Scientist: A loop glutamate on the target, a bacterial NIPSNAP domain-containing protein, sits among an arginine, a lysine and an asparagine of our antibody Fv.

The target is: MPVVSQVNEPIHELRIYEIFKNNKEAFHERFRDHAARIMKTYGFKIVAIWESEQPNRTEFVYLLEWPDKKTLDDSWAKFKADKEWIEIKKQMAAKHGELVGEIQDRVLYLKDYSPSKSLLVNR

The starting Fv is: VH: EVQLQQSGAELVKAGASVKLSCPASGLTVTDSFSHWVKQRPEQGLEWIGRINREEDYTKFDPKFQGKATITADTSSNTAYLQLSSLTSEDTAVYYCAREDYKTFKYWGQGTTLTVSS VL: DIQMTQSSSSFSVSLGDRVTITCKATEDISNNLAWYQQKPGSAPRLLISGASTLQTGVPSRFSGSGSGKDYTLSITSLQTEDVATYYCQQYLSFPLTFGGGTKLEIK

Folding the sequences together gives this model.
Amino acid sequence: MPVVSQVNEPIHELRIYEIFKNNKEAFHERFRDHAARIMKTYGFKIVAIWESEQPNRTEFVYLLEWPDKKTLDDSWAKFKADKEWIEIKKQMAAKHGELVGEIQDRVLYLKDYSPSKSLLVNR
Amino acid sequence: EVQLQQSGAELVKAGASVKLSCPASGLTVTDSFSHWVKQRPEQGLEWIGRINREEDYTKFDPKFQGKATITADTSSNTAYLQLSSLTSEDTAVYYCAREDYKTFKYWGQGTTLTVSS
Amino acid sequence: DIQMTQSSSSFSVSLGDRVTITCKATEDISNNLAWYQQKPGSAPRLLISGASTLQTGVPSRFSGSGSGKDYTLSITSLQTEDVATYYCQQYLSFPLTFGGGTKLEIK
């Protein structure tokens, strides 16, 4: 069978951030009040956000939906270069120290047996 | 595929400063943390510090506060270690390393620094 | 700061020996421990992470074990290429710290 083209099917990106018990409230403030707003201006579509707590590690986890890999790459490049975002990171680091440690990033493709074919609720 | 190609050996007078470089290929300076490790002749390994370029934040072992500065340049994909006010105690091999979940999976070949009086 | 102690600085060993190298932390490090091999003139090589997880390409004769403060690296059939200095490293907390190293020497 030829591979069915899925050029219009969305892809997903799972982001796993190490965050720190002592200042995670400042991390959440930075993400909720600043990063999420700026991300939206560059086309980021956040599906869900979680926190995971383990004995020696706290993780902030979120899932993104993208139309394709090119849009993912382009939007991330623009977000990382955003001057307001860069300044916010510097100001928050000066006040609270390091907010994010290790980052894991995984591009995901829905399987045809997934209960849903789109994970976003009409937003 | 990942390669860390450190700058060549340095002979520097006591009291001076030196800046060691660690250009990389196969990874960018924003993809993982760059670390620096010191090894004096016939001695063990000492962690100096690391830079989190994504957060523009540097951590150091307290023993190297004021001695070491760690920077990175995204345009040249290079991490740097600067050492100031050099003494004979700074004579060592200096390694750059890239972490994989806080362990050092990729290492440069080391740069030998000799501090002369 | 968490200090790491390798009580033996060197061992005289023979080919084929089972060798056990120990590492003790000043605090419980919850298996946040790595082992490195370093040969003269070369950078260290990561052998084991998480106290017991062998890295890709590391021979199965190497193994790691332990918990809490006490950890070991074992080589079950020593080969000529295993003659090196071995370092443990904790990564539970900063500053990251190494043990003093254990050098294997052929008898």

Colleague: That is target Glu98. Every structure and outcome we discuss is computed, with none measured at the bench. HC and LC mark the antibody's heavy and light chains, each numbered sequentially, and unmarked residues are the target's.

Scientist: The first step is HC Glu55Val in CDR-H2, where the glutamate forms a salt bridge with Arg30 and rests against Val100. Does the variant outperform the starting design?

Colleague: No, it is predicted to underperform, and no reliable pose emerges. Valine cannot pair with arginine, so the lost charge probably matters.

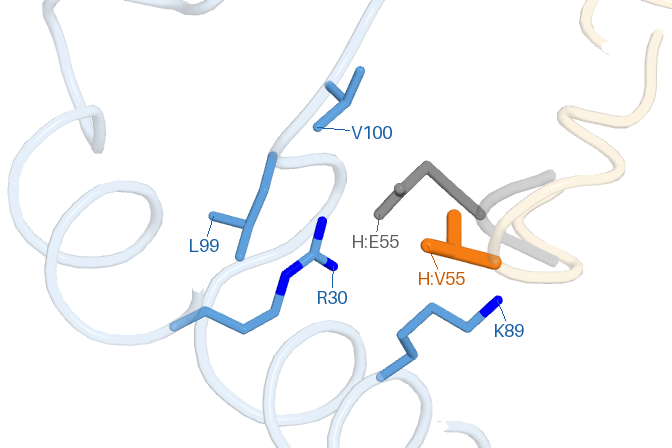
HC Glu55Val near Arg30 and Val100, with the old side chain gray, the new one orange and target residues blue. Here and below, any dashes link polar atoms that lie close in one sampled model; the text counts only contacts that most of the models share.

Scientist: Next come HC Glu55Asn, HC Asp56Glu and LC Ser30Thr. The aspartate brushes Lys90, and the serine grazes Asn56. Would you expect these swaps to destabilise the complex?

Colleague: Yes, it is likely much less stable, and its arrangement is uncertain. Losing the Arg30 salt bridge again is a plausible cause, though the other swaps may contribute.

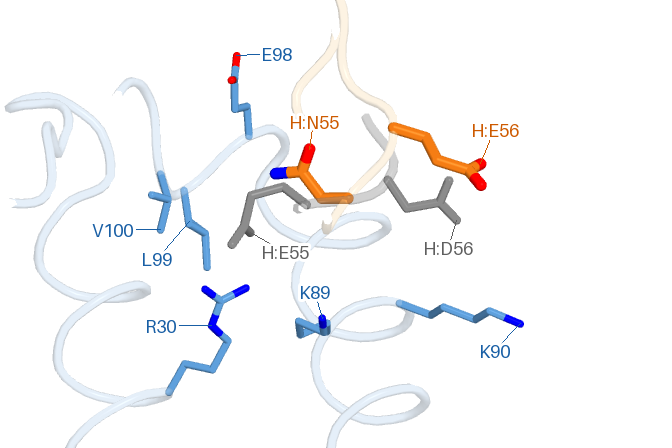
HC Glu55Asn and HC Asp56Glu near Arg30, Lys90 and Val100.

Scientist: Take HC Phe33Tyr, HC Lys59Ser and HC Tyr101Trp. The phenylalanine in CDR-H1 lies against Gly101 and Glu102, the lysine pairs with Glu98, and the tyrosine in CDR-H3 touches Glu102 and hydrogen-bonds to Arg57. Is the target held more firmly?

Colleague: Less firmly, the predictions say, with no dependable pose. Larger rings might crowd the target's strands, and serine gives up a charge, but the effects cannot be separated.

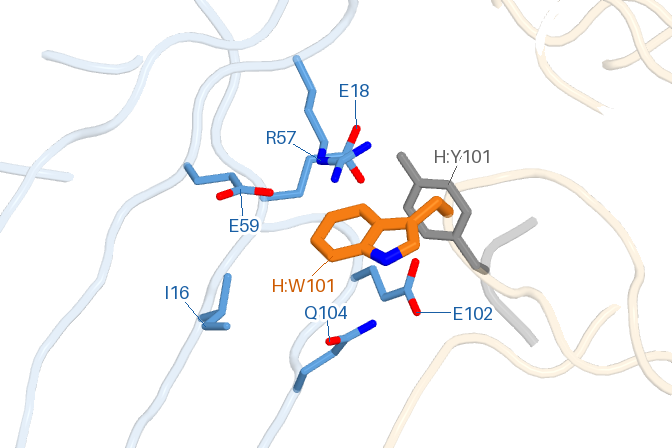
HC Tyr101Trp near Arg57, Glu102 and Gln104.

Scientist: At those same ring positions we have HC Phe33Val and HC Tyr101Arg, plus LC Ser30Gly beside Asn56. Is it correct that this beats the current lead?

Colleague: No, predicted performance is on par, so the lead stays. The valine and glycine make no lasting contact, and HC Lys59 loses its salt bridge. The arginine lies against the like-charged Arg57, but its backbone bonds to Glu102, while HC Asp31 gains a backbone hydrogen bond with Ile103. Gains and losses may cancel.

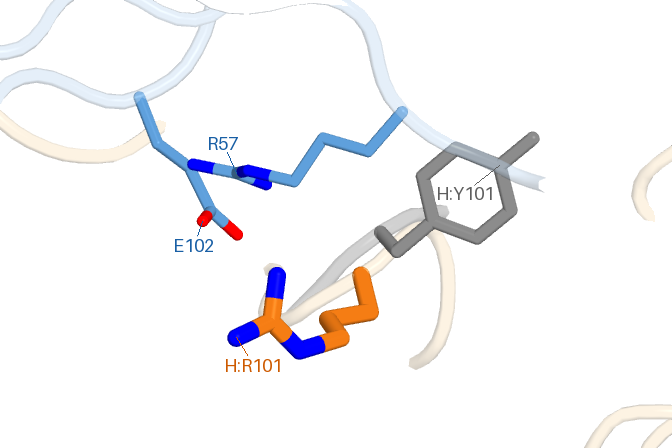
HC Tyr101Arg near Arg57 and Glu102, with the old binder laid onto the new pose.

Scientist: What about HC Asn52Thr, HC Glu55Trp and HC Tyr101His? The asparagine hydrogen-bonds to Glu98 and the Val100 backbone, while the others engage Arg30 and Arg57 respectively. Is the complex destabilised?

Colleague: Probably severely, and no trustworthy pose appears. Threonine may be too short for the asparagine's bonds, and tryptophan puts bulk where a charge was. Neither can be blamed alone.

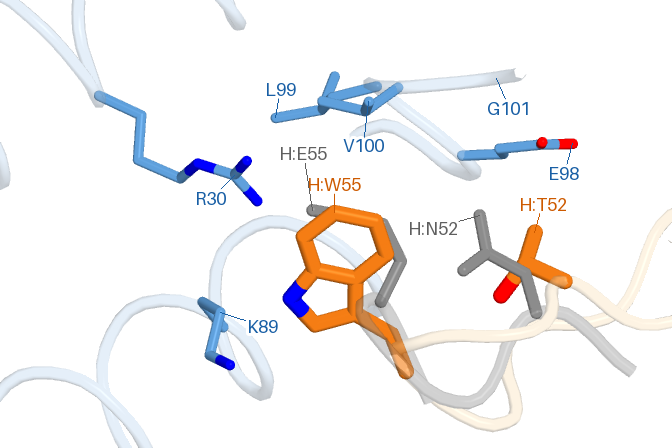
HC Glu55Trp and HC Asn52Thr near Arg30, Glu98 and Val100.

Scientist: HC Arg50Tyr replaces a CDR-H2 arginine that forms a salt bridge with Glu98. Does it leave the target more firmly bound?

Colleague: Far less firmly, by prediction, and the pose is unresolved. This swap stands alone, suggesting that a neutral ring cannot replace the long, positive side chain facing Glu98.

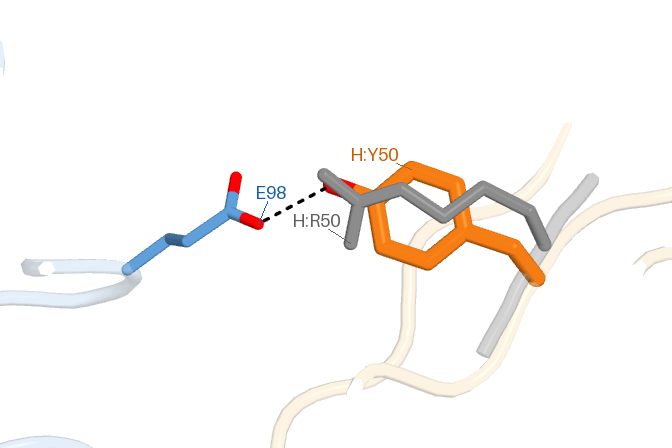
HC Arg50Tyr beside Glu98.

Scientist: HC Phe33Asn replaces the ring lying on Gly101 and Glu102. Would it be correct to say this outperforms the lead?

Colleague: Correct, it is predicted to do better and becomes the current lead. The asparagine only skims those residues, but the pose shifts. HC Asn52 gains a hydrogen bond to the Gly101 backbone and HC Asp100 bonds to Gln104, while HC Lys59 loses its salt bridge and HC Tyr101 stops packing on Glu102. A small polar group may let its neighbours settle against this polar stretch.

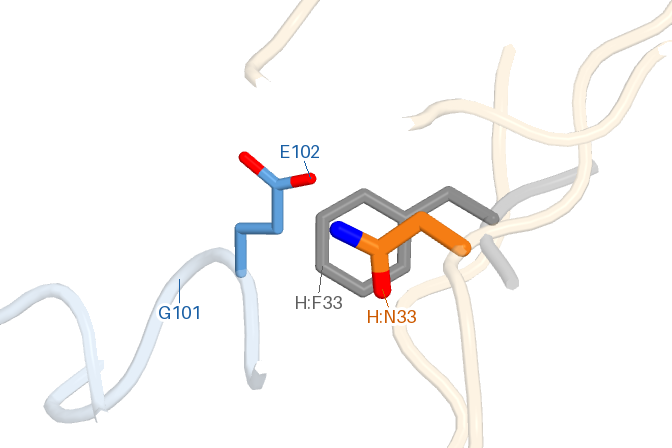
HC Phe33Asn beside Gly101 and Glu102.

Scientist: On that lead come HC Glu54Asp, HC Tyr57Phe and HC Lys102Tyr. The glutamate now pairs with Lys89 and touches Ile103, and the tyrosine covers Gly97 and Glu98. The lysine pairs with Glu18 and bonds through its backbone to Glu102. Would you expect destabilisation?

Colleague: Yes, a large one is predicted. The aspartate switches its salt bridge to Arg30, the phenylalanine also reaches Ala93, and the new tyrosine hydrogen-bonds to Glu18 without a charge. The altered charge pairs may outweigh the extra packing.

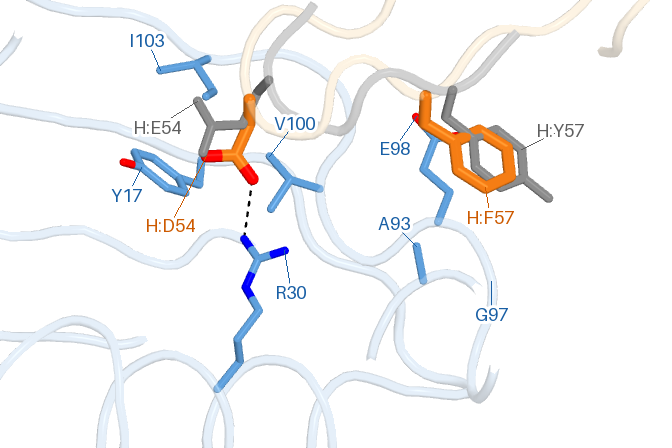
HC Glu54Asp and HC Tyr57Phe near Arg30, Ala93, Gly97 and Glu98.

Scientist: Consider HC Val29Phe, HC Asp31Ser and HC Glu99Asp. The valine has no regular target contact, the aspartate grazes Lys80, and the glutamate presses against the like-charged Glu102. Is the hold firmer?

Colleague: No, it is modelled as weaker. The phenylalanine finds no partner, the serine brushes Asp105, and the new aspartate still faces Glu102. HC Arg50 leaves Glu98 for Glu102, and hydrogen bonds to Val100 and Gln104 disappear. Loosening the grip on the Glu98 loop may be the cost.

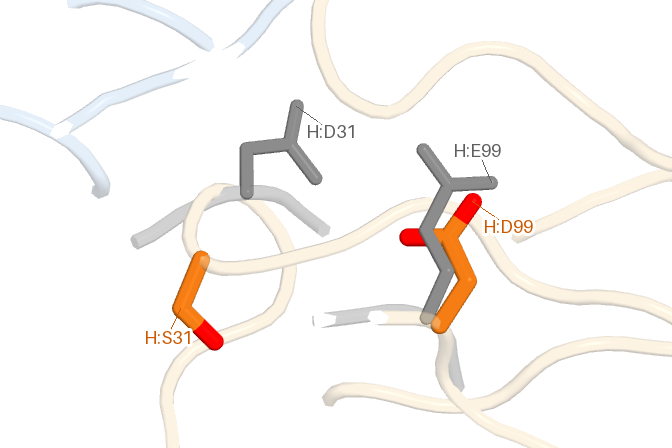
HC Asp31Ser and HC Glu99Asp, with the old binder laid onto the new pose and no target residue near enough to draw.

Scientist: Now HC Lys102Tyr comes alone, replacing the lysine that contacts Glu18 and Glu102. Does it outperform the current lead?

Colleague: No, it is predicted to fall far short. Tyrosine hydrogen-bonds to both residues, but the salt bridge goes, as do bonds from HC Asp100 to Gln104 and HC Tyr101 to Glu102. A rigid, neutral ring seems to unsettle CDR-H3, which could account for much of the earlier loss involving this swap.

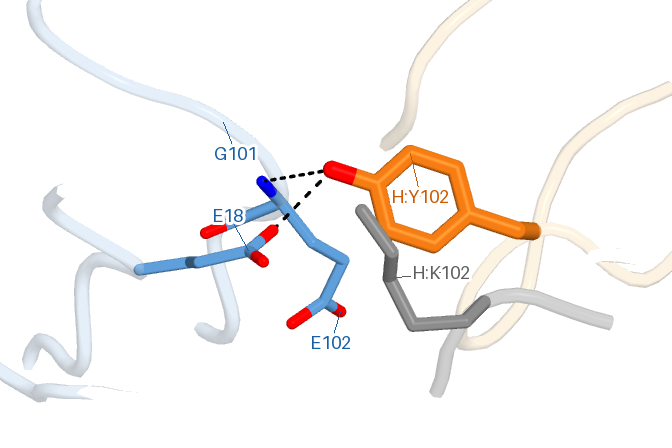
HC Lys102Tyr near Glu18 and Glu102.

Scientist: Then HC Lys59Arg, HC Asp100Asn and HC Tyr101Glu. The lysine now just skims Glu98, and the aspartate bonds to Gln104 near Glu102. The tyrosine rests on Gln104 and bonds to Arg106 and Glu102. Do these destabilise the complex?

Colleague: No, stability likely stays about the same, and the lead is unchanged. The arginine forms a salt bridge with Glu98 and LC Ser30 bonds to Asn56, perhaps offsetting the near-total loss of contact at HC positions 100 and 101.

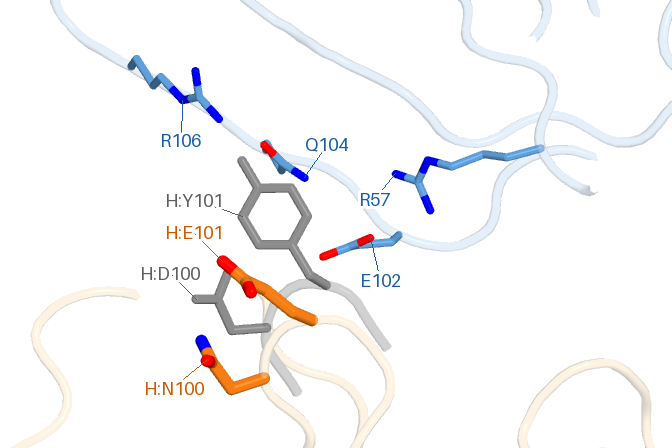
HC Tyr101Glu and HC Asp100Asn near Glu102, Gln104 and Arg106.

Scientist: HC Asn33Tyr, HC Arg50Gln and HC Tyr101Val replace the residues beside Gly101, paired with Glu98 and resting on Gln104, respectively. Is the target bound more firmly?

Colleague: Much less firmly, according to the predictions, with no credible pose. Removing the charge facing Glu98 and restoring a ring at HC position 33 both fit earlier evidence, but their shares are unknown.

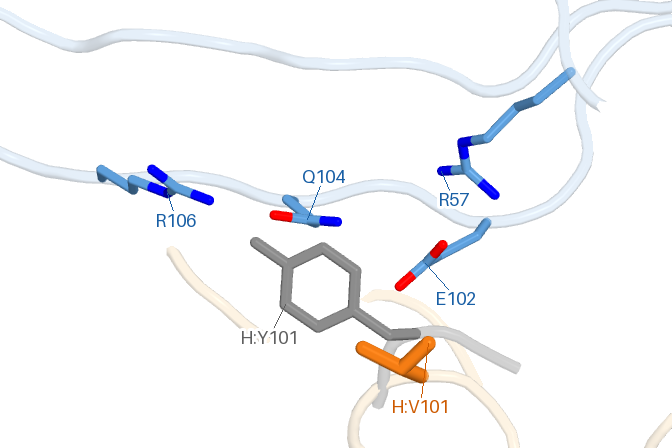
HC Tyr101Val near Glu102, Gln104 and Arg106.

Scientist: LC Asn32Lys changes a CDR-L1 residue in light contact with Asn56. Is it correct that it beats the lead?

Colleague: No, it is expected to underperform. The lysine finds no stable partner, and HC Asp100 loses Gln104, although HC Lys59 regains Glu98. These contacts offer no clear explanation.

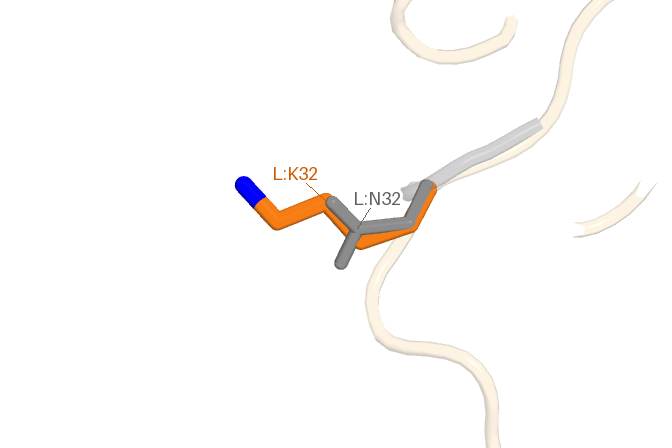
LC Asn32Lys, with the old binder laid onto the new pose and no target residue close enough to show.

Scientist: Take HC Tyr57Phe, HC Glu99Lys and LC Leu92Phe. The tyrosine covers Gly97 and Glu98, the glutamate abuts Glu102, and the leucine in CDR-L3 now has no consistent contact. Would you expect a destabilised complex?

Colleague: No, it is likely greatly stabilised, and this becomes the lead. HC Phe57 extends to Ala93, while LC Phe92 lies against Asn56 and bonds to it through its backbone. HC Lys99 rests on Glu102, which gains a hydrogen bond from HC His35. Relieving the repulsion there plausibly helps, though no swap is isolated. HC Lys102 loses its Glu18 salt bridge, so that pairing alone probably does not explain why tyrosine fares poorly there.

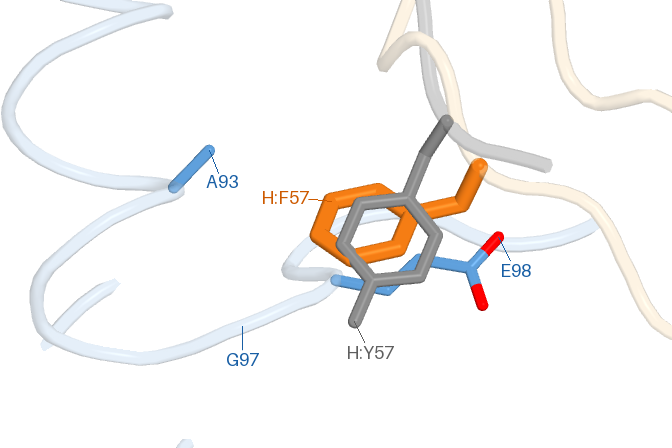
HC Tyr57Phe beside Ala93, Gly97 and Glu98.

Scientist: Which design is best overall?

Colleague: That one, carrying HC Phe33Asn, HC Tyr57Phe, HC Glu99Lys and LC Leu92Phe. It is predicted to bind far better than the start, with a confidently modelled interface.

Its sequence is: VH: EVQLQQSGAELVKAGASVKLSCPASGLTVTDSNSHWVKQRPEQGLEWIGRINREEDFTKFDPKFQGKATITADTSSNTAYLQLSSLTSEDTAVYYCARKDYKTFKYWGQGTTLTVSS VL: DIQMTQSSSSFSVSLGDRVTITCKATEDISNNLAWYQQKPGSAPRLLISGASTLQTGVPSRFSGSGSGKDYTLSITSLQTEDVATYYCQQYFSFPLTFGGGTKLEIK

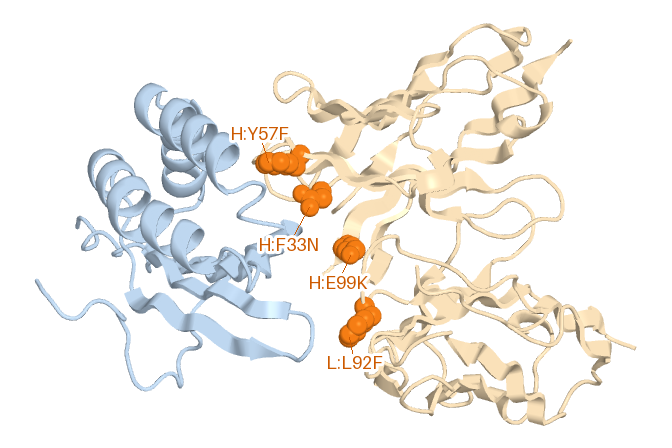
The whole final complex, with the target pale blue, the binder pale orange and side chains that differ from the start as orange spheres.

Scientist: So what does this target want from a binder?

Colleague: The predictions favor charged and polar partners around the Glu98 loop: HC Arg50 for Glu98, HC Asn52 for Glu98 and the Val100 backbone, and HC Glu55 for Arg30. HC Glu54 and HC Asp31 meet Lys89 and Lys80 in the final model. Beside Glu102, the predictions favor a small polar residue at HC position 33 and, less certainly, lysine over an acid at HC position 99. Phenylalanines at HC position 57 and LC position 92 appear to suit the Ala93 patch and Asn56, though their evidence is shared with that lysine.

HC positions 59 and 101 look more tolerant, and HC Lys102 is worth keeping. The predictions argue against neutralising HC Arg50 or HC Glu55, against rings at HC positions 33 and 102, and against lysine at LC position 32.